Side-chain choices in a minibinder for a TfoX N-terminal domain-containing protein

The target, a TfoX N-terminal domain-containing protein from Actinomycetes: MAAASAEDLFGELAEELAPQGAERGRMFGMACLKDPGGKAFVGLHGDELVVRLNRDTDEHAAALALPGSHLFDPMGGRPMKDWICLALAQREQWLPLAEAARRMPR

The starting binder, 78 residues long: SKLTEKEFYYKLADAAFNVLIAIPFGDEPKKEDADYAKKVLTKENFEELKKLVSEGKFKEFAALLAKIAKKVLKKLNQ

Computed backbone of the complex, before any changes:
């Protein structure tokens, strides 16, 4: 059985969330999903899913505690506190956390 | 006391990144960050940084921002 790529998994995520109004887009040269208000709530950066979860929520803490998780820090030294990068190895958590991100108050 | 290069870089990076990242992510920038960015950055610098961010060139963005911060800090500490 061939291993699914991060791109394949992100495509599956987009299909699962489309009935909830998620639309494909691009953000900083990255594929992303946007809510009906046009706000990105997940993106694909390299082989990692980047999810937006409000700091100081249980969802944020649980996502950050997963093995391999880290804050999105594209400049190296200024992490984006509401954006968590999820390792490909945690692929079974991608859909539940993307759904949490979709519903996160903004 | 004098601002360190690191302290100044982080202050400028916080302001510029919130303004340049928050809008494409569908968030609104904080007013104080926008005001600070206008104070420190020339229009040319801001547009260069914005282009790099829009193209996903984060390493180049960080390098240019550090260069700008270094030049501005030297002027401020004269």
């Amino acid at each position: 059985m061939a291993a699914a790529s991060a791109e394949d998994l992100f495509g599956e995520l987009a299909e699962e969330l489309a009935p909830q109004g998620a639309e494909r887009g691009r953000m900083f040269g990255m594929a992303c999903l946007k809510d009906p208000g046009g706000k990105a709530f997940v993106g694909l950066h390299g082989d990692e899913l980047v999810v937006r979860l409000n700091r100081d929520t249980d969802e944020h803490a649980a996502a950050l505690a997963l093995p391999g998780s880290h804050l999105f820090d594209p400049m190296g030294g200024r992490p984006m506190k509401d954006w968590i990068c999820l390792a490909l190895a945690q692929r079974e958590q991608w859909l539940p956390l993307a759904e949490a991100a979709r519903r996160m108050p903004r | 006391s004098k601002l360190t290069e690191k302290e100044f870089y982080y202050k400028l990076a916080d302001a510029a990144f919130n303004v340049l990242i928050a809008i494409p992510f569908g968030d609104e920038p904080k007013k104080e960050d926008a005001d600070y960015a206008k104070k420190v950055l020339t229009k040319e610098n801001f547009e260069e940084l914005k282009k790099l961010v829009s193209e996903g060139k984060f390493k180049e963005f960080a390098a240019l921002l550090a260069k700008i911060a270094k030049k501005v800090l030297k002027k401020l500490n004269q």

The target site has a hydrophobic patch, formed by Met27 and Trp83 on strands and Phe28, Pro74, Met75 and Met80 in loops, with positively charged Arg78 and Arg106 nearby. The binder meets it mainly through helix 1, supported by the following loop and helices 3 and 4. All structures and binding outcomes here are computed, not measured. Each mutant is made from the best design so far, the incumbent, and its mutations are carried forward only if it ranks higher.

The first mutant combines Pro24→Ile and Phe25→Trp in helix 1. Pro24 rests on target Phe28, while Phe25 contacts target Met27, Phe28, Met80 and Trp83. Once both mutations are made, the binder is predicted to grip more loosely than the incumbent. No reliable bound structure emerges. The larger side chains may crowd the patch, though neither can be blamed alone.

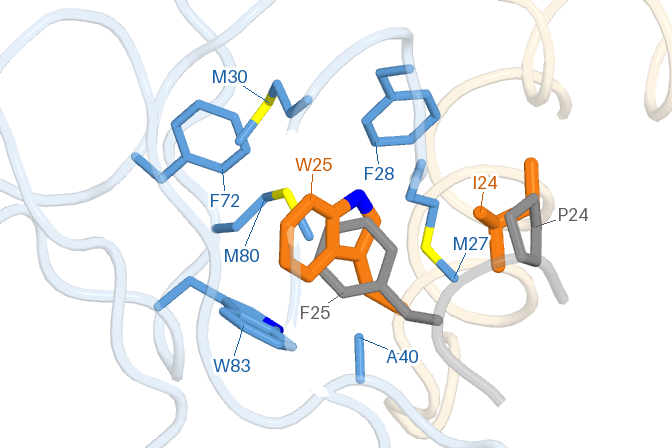
Pro24→Ile and Phe25→Trp, with old side chains gray, new ones orange, and target residues including Phe28 and Trp83 blue. Dashes in these pictures mark polar contacts in a single prediction; some don't hold up in repeat predictions, and the text doesn't count them.

Asp14→Ala and Ala62→Leu alter a helix 1 residue that forms a salt bridge with target Arg78 and a helix 4 residue that touches target Met75. Predicted affinity diminishes, and the binder's placement becomes uncertain. Lost charge pairing, crowding of the methionine, or both could be responsible.

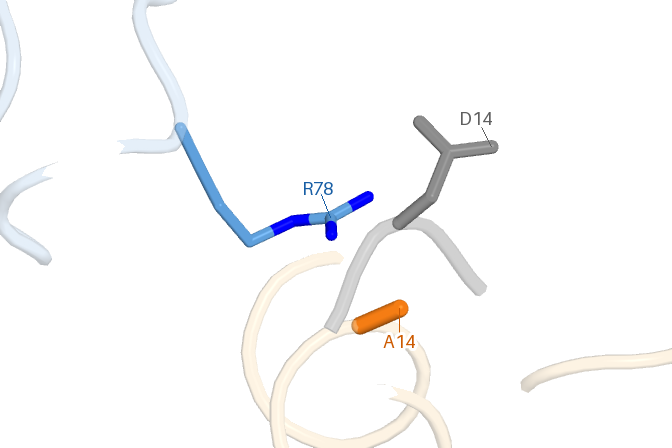
Asp14→Ala beside target Arg78.

Gly56→Trp and Leu65→Met change a loop residue grazing target Phe28 and Gly29 and a helix 4 residue grazing target Met75. This mutant's engagement likely fades, with no dependable picture of its contacts. Glycine permits backbone angles that tryptophan resists, so loop strain is one possibility.

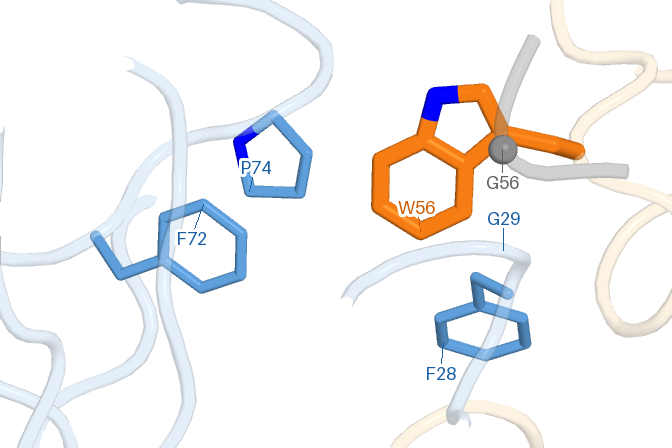
Gly56→Trp with target Phe28, Gly29, Phe72 and Pro74.

Asp14→Met changes only the aspartate paired with target Arg78. The result is likely a poorer binder than the incumbent, and it cannot be placed reliably. Methionine could lie along the arginine but cannot form a salt bridge, which suggests that the charge matters.

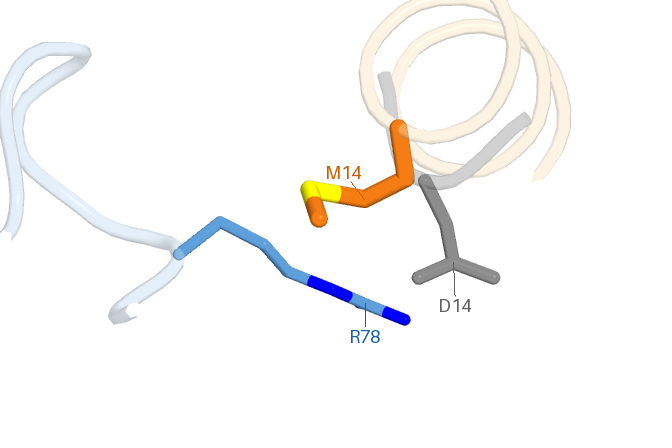
Asp14→Met beside target Arg78.

Tyr9→Leu replaces a helix 1 ring that only brushes target Met75. With this mutation, the binder is expected to hold the target more loosely. The bound arrangement is unresolved, and so slight an original contact does not explain the loss.

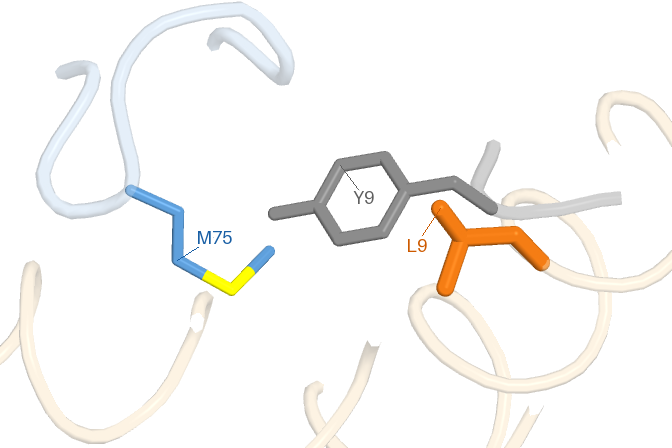
Tyr9→Leu near target Met75.

Phe17→Tyr and Pro24→Arg come together in helix 1, where Phe17 lies against target Pro74, Met75, Arg78 and Met80, and Pro24 against target Phe28. Computed affinity falls, and no convincing complex forms. Burying a hydroxyl may be costly, as may bringing arginine toward a positive site.

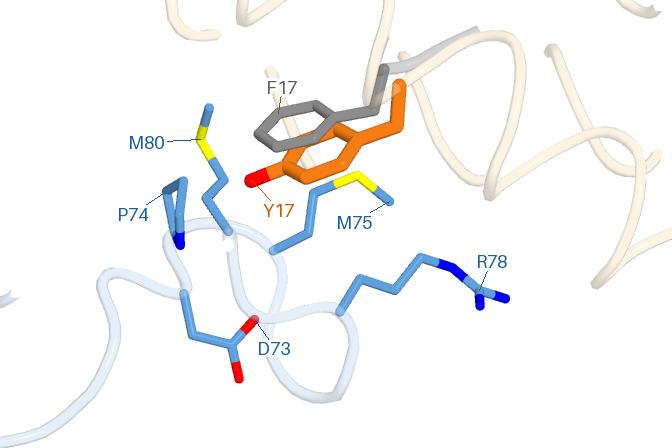
Phe17→Tyr among target Pro74, Met75, Arg78 and Met80.

Asp14→Ser and Leu20→Tyr change the partner of target Arg78 and a helix 1 residue at the edge of target Phe28. Engagement likely weakens, leaving the new contacts uncertain. The tyrosine's share is unknown, but the result fits the other mutants lacking the Asp14 carboxylate.

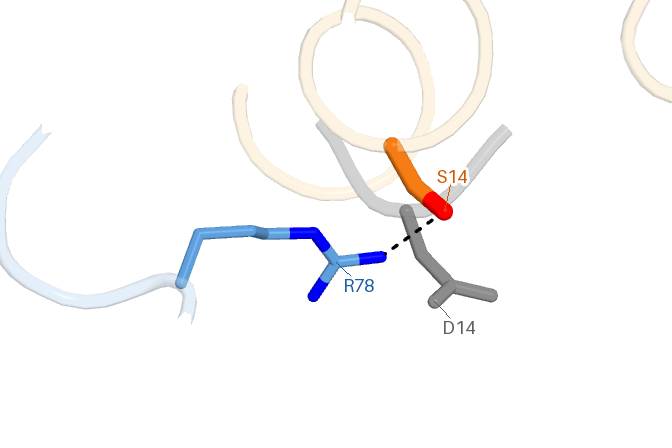
Asp14→Ser beside target Arg78.

Tyr10→Asp replaces a helix 1 residue in light contact with target Gly77 and Arg78. This is likely a better binder, and it becomes the incumbent. Asp10 forms a salt bridge with target Arg78. It sits one helical turn from Asp14, so the two carboxylates can probably share the arginine.

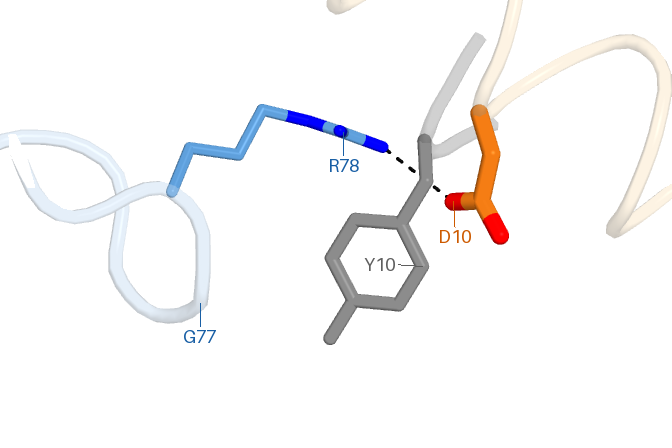
Tyr10→Asp with target Gly77 and Arg78.

Phe58→Ser alters a helix 4 residue seated against target Phe28 and Pro74. Once it is made, the predicted grip loosens, and the binder has no well-defined position. Small, polar serine presumably leaves bare the hydrophobic surface that the ring covers.

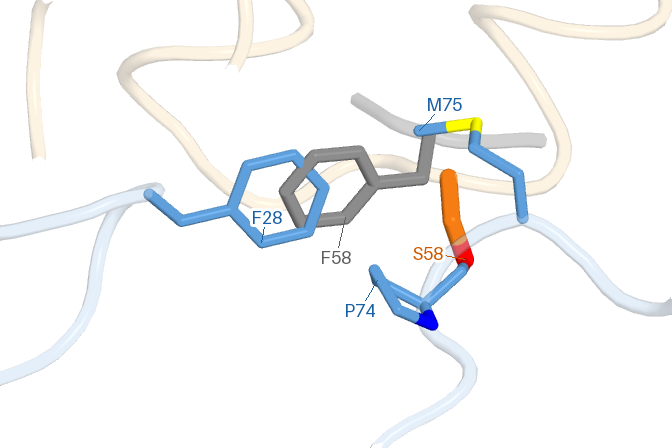
Phe58→Ser facing target Phe28, Pro74 and Met75.

Ser54→Val changes a helix 3 residue that skims target Phe28 and Gly29. Predicted affinity is about the same, so the incumbent keeps Ser54. Val54 makes a backbone-to-backbone hydrogen bond with target Gly29. Such a bond needs no particular side chain, which may explain the tolerance.

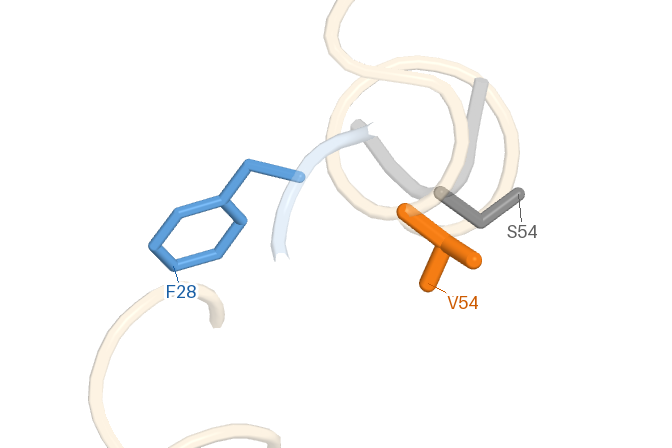
Ser54→Val near target Phe28.

Ala13→Asp puts another carboxylate on helix 1, where alanine just reaches target Arg78. The mutant's engagement likely fades, and its contacts cannot be assigned. With Asp10 and Asp14 already close by, a third acid may repel its neighbours or destabilize the helix.

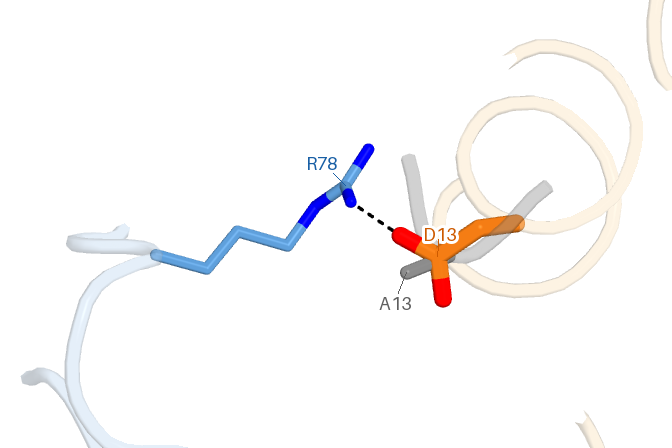
Ala13→Asp beside target Arg78.

Gly26→Trp enlarges a loop residue that lightly touches target Lys39. It likely gives a poorer binder than the incumbent. The indole only grazes target Lys39, Met80 and Arg106, while binder Ile21 loses its packing against target Met80 and binder Asp27 its salt bridge to target Arg106. The bulk seems to displace useful contacts without replacing them.

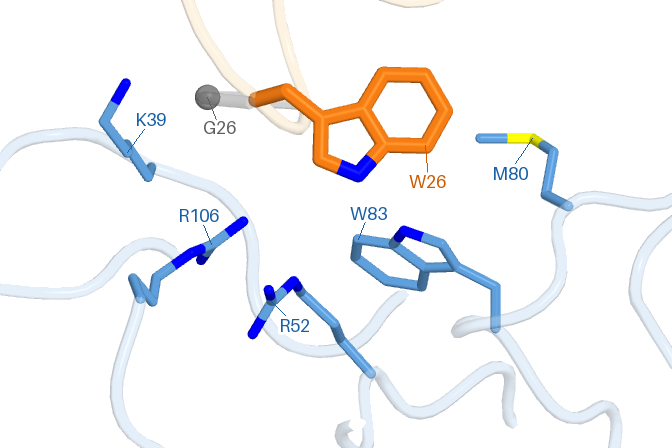
Gly26→Trp among target Lys39, Arg52, Met80, Trp83 and Arg106.

Ile21→Lys replaces a helix 1 residue lying against target Phe28 and Met80. With lysine there, the binder is predicted to grip more tightly, and it becomes the incumbent. Lys21 keeps only the methionine contact, and binder Asp10 gains a backbone hydrogen bond with target Arg78. A flexible, unbranched chain may let the helix settle better while still offering hydrocarbon for packing.

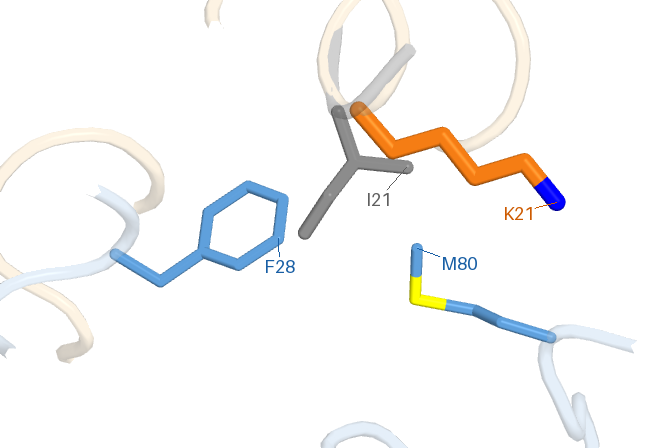
Ile21→Lys with target Phe28 and Met80.

Phe17→Ile exchanges the ring now contacting target Met75, Arg78 and Met80 for a branched chain. Predicted affinity drops sharply, with no trustworthy bound structure. Hydrophobicity alone seems insufficient, since isoleucine probably cannot span these residues as a flat ring does.

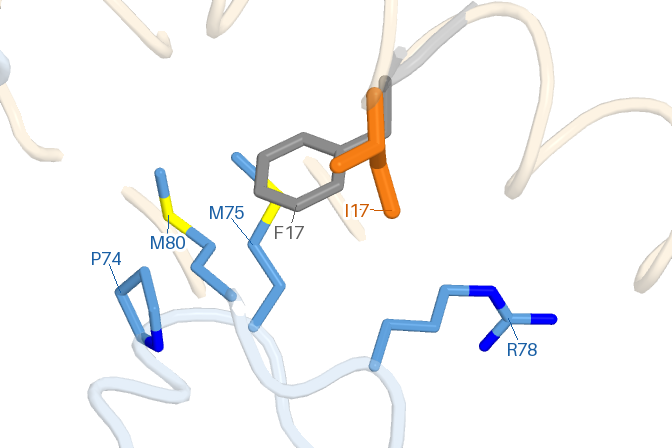
Phe17→Ile among target Pro74, Met75, Arg78 and Met80.

Glu55→Tyr and Phe58→Tyr change a helix 3 residue brushing target Phe28 and Gly29 and the ring covering target Phe28, Pro74 and Met75. Engagement likely falls steeply. Tyr55 scarcely reaches target Gly29, and Tyr58 retains only target Pro74, although binder Ala13 now meets target Arg78. The hydroxyl at position 58 may shift the ring off the patch, but its effect is not isolated.

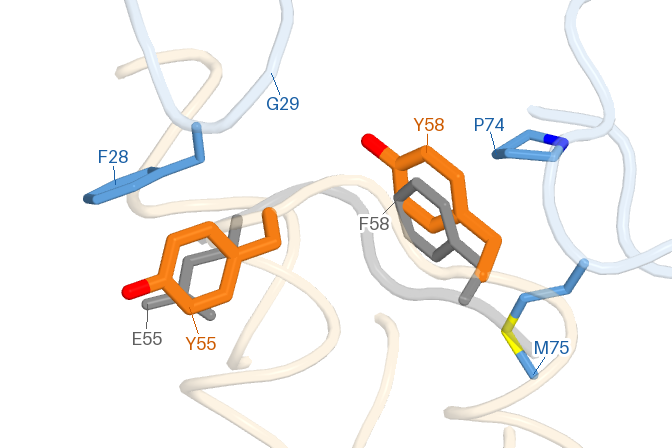
Glu55→Tyr and Phe58→Tyr with target Phe28, Gly29, Pro74 and Met75.

Lys21→Ala shortens the side chain resting on target Met80. This is likely a far poorer binder. Ala21 contacts target Phe28 instead, binder Phe25 picks up target Phe72, and the incumbent's backbone hydrogen bond between Ser54 and target Gly29 disappears. Length at position 21 may help set how the whole binder sits.

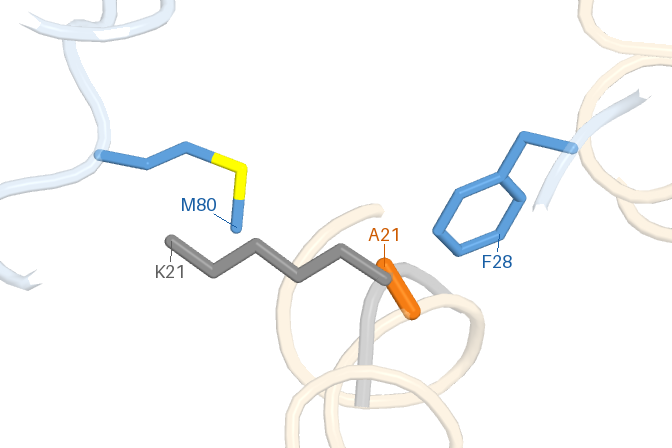
Lys21→Ala with target Phe28 and Met80.

Tyr9→Trp enlarges a ring at the fringe of target Met75 and Arg78. Once it is made, the expected grip is much looser, and the binding geometry is uncertain. Contacts again offer little explanation, though tyrosine may support the binder's own fold better than leucine or tryptophan does.

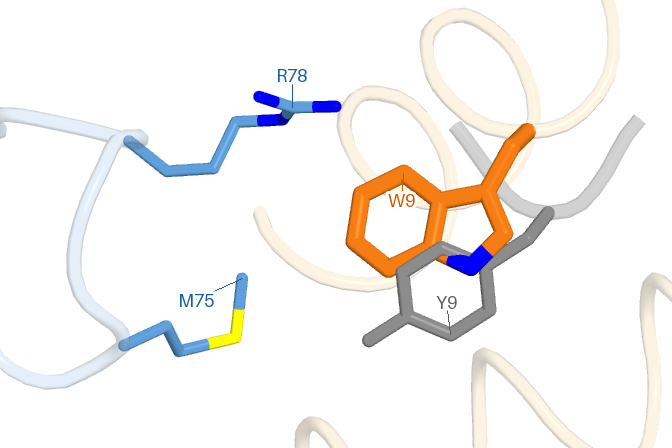
Tyr9→Trp near target Met75 and Arg78.

Phe25→Thr shrinks the residue that contacts target Met27, Phe28, Met80 and Trp83 and makes a backbone hydrogen bond with target Arg106. Predicted affinity improves greatly, making this the incumbent. Thr25 retains that bond and the packing against target Phe28 and Trp83, and adds a backbone-to-backbone hydrogen bond with target Ala40. The smaller side chain probably lets the main chains approach each other.

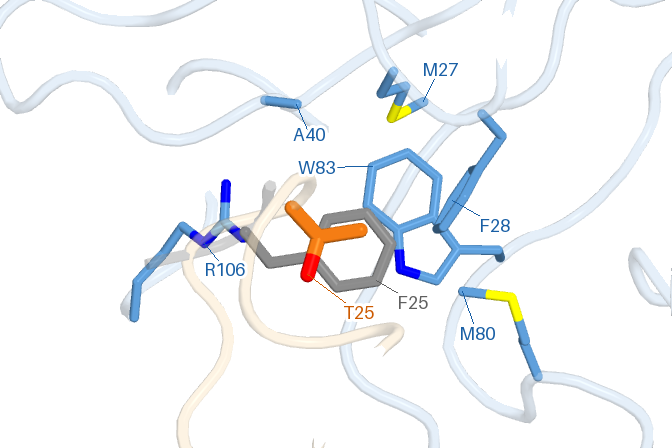
Phe25→Thr with target residues including Phe28, Ala40, Trp83 and Arg106.

Pro24→Asp and Thr25→Val replace the proline now against target Met27 and Phe28 and the threonine against target Phe28 and Trp83. Engagement likely intensifies, and both mutations are kept. Asp24 lies against target Phe28 and hydrogen-bonds to its backbone. Val25 contacts target Met27, Phe28, Ala40 and Trp83, keeping the backbone bond to that alanine but losing the one to target Arg106. Binder Asp27 gains a salt bridge with target Lys39. Valine offers threonine's shape without its hydroxyl, which may suit this patch, but either mutation could account for the gain.

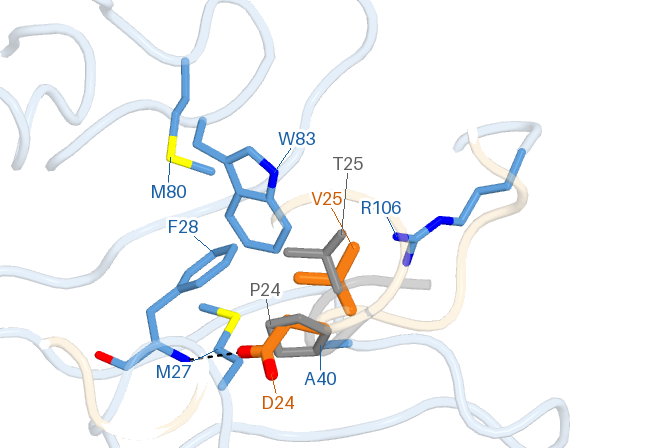
Pro24→Asp and Thr25→Val with target residues including Met27, Phe28, Ala40 and Trp83.

The best design overall carries Tyr10→Asp, Ile21→Lys, Pro24→Asp and Phe25→Val. Its interface is confidently modelled, and it is predicted to bind far better than the start.

Its sequence is: SKLTEKEFYDKLADAAFNVLKAIDVGDEPKKEDADYAKKVLTKENFEELKKLVSEGKFKEFAALLAKIAKKVLKKLNQ

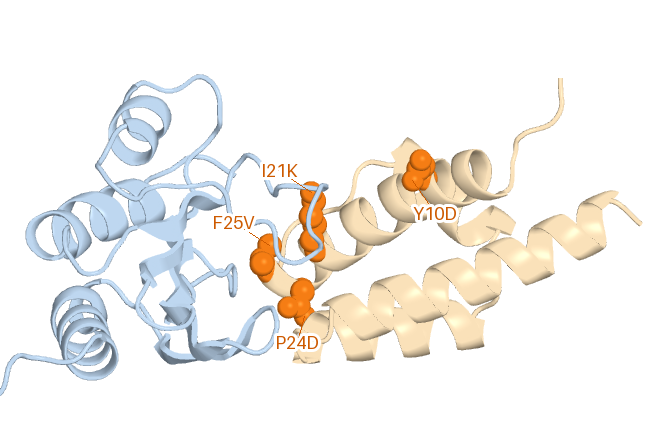
The final complex, with the target pale blue, the binder pale orange, and side chains that differ from the start as orange spheres.

Against this target, the predictions favor a hydrophobic centre flanked by well-placed acids. Binder positions 17 and 58 do best with phenylalanine, covering target Phe28, Pro74, Met75 and Met80 alongside binder Val53, Phe61 and Ala62. Position 21 suits a long, flexible chain such as lysine, and position 25 a compact, branched one that allows backbone pairing with target Ala40. Aspartates at 10 and 14 engage target Arg78, one at 24 bonds to the backbone of target Phe28, and one at 27 pairs with target Lys39, Arg52 and Arg106. The predictions disfavor removing the charge at 14, adding an acid at 13, replacing Tyr9 or either central phenylalanine, and putting a bulky ring at 25 or 26.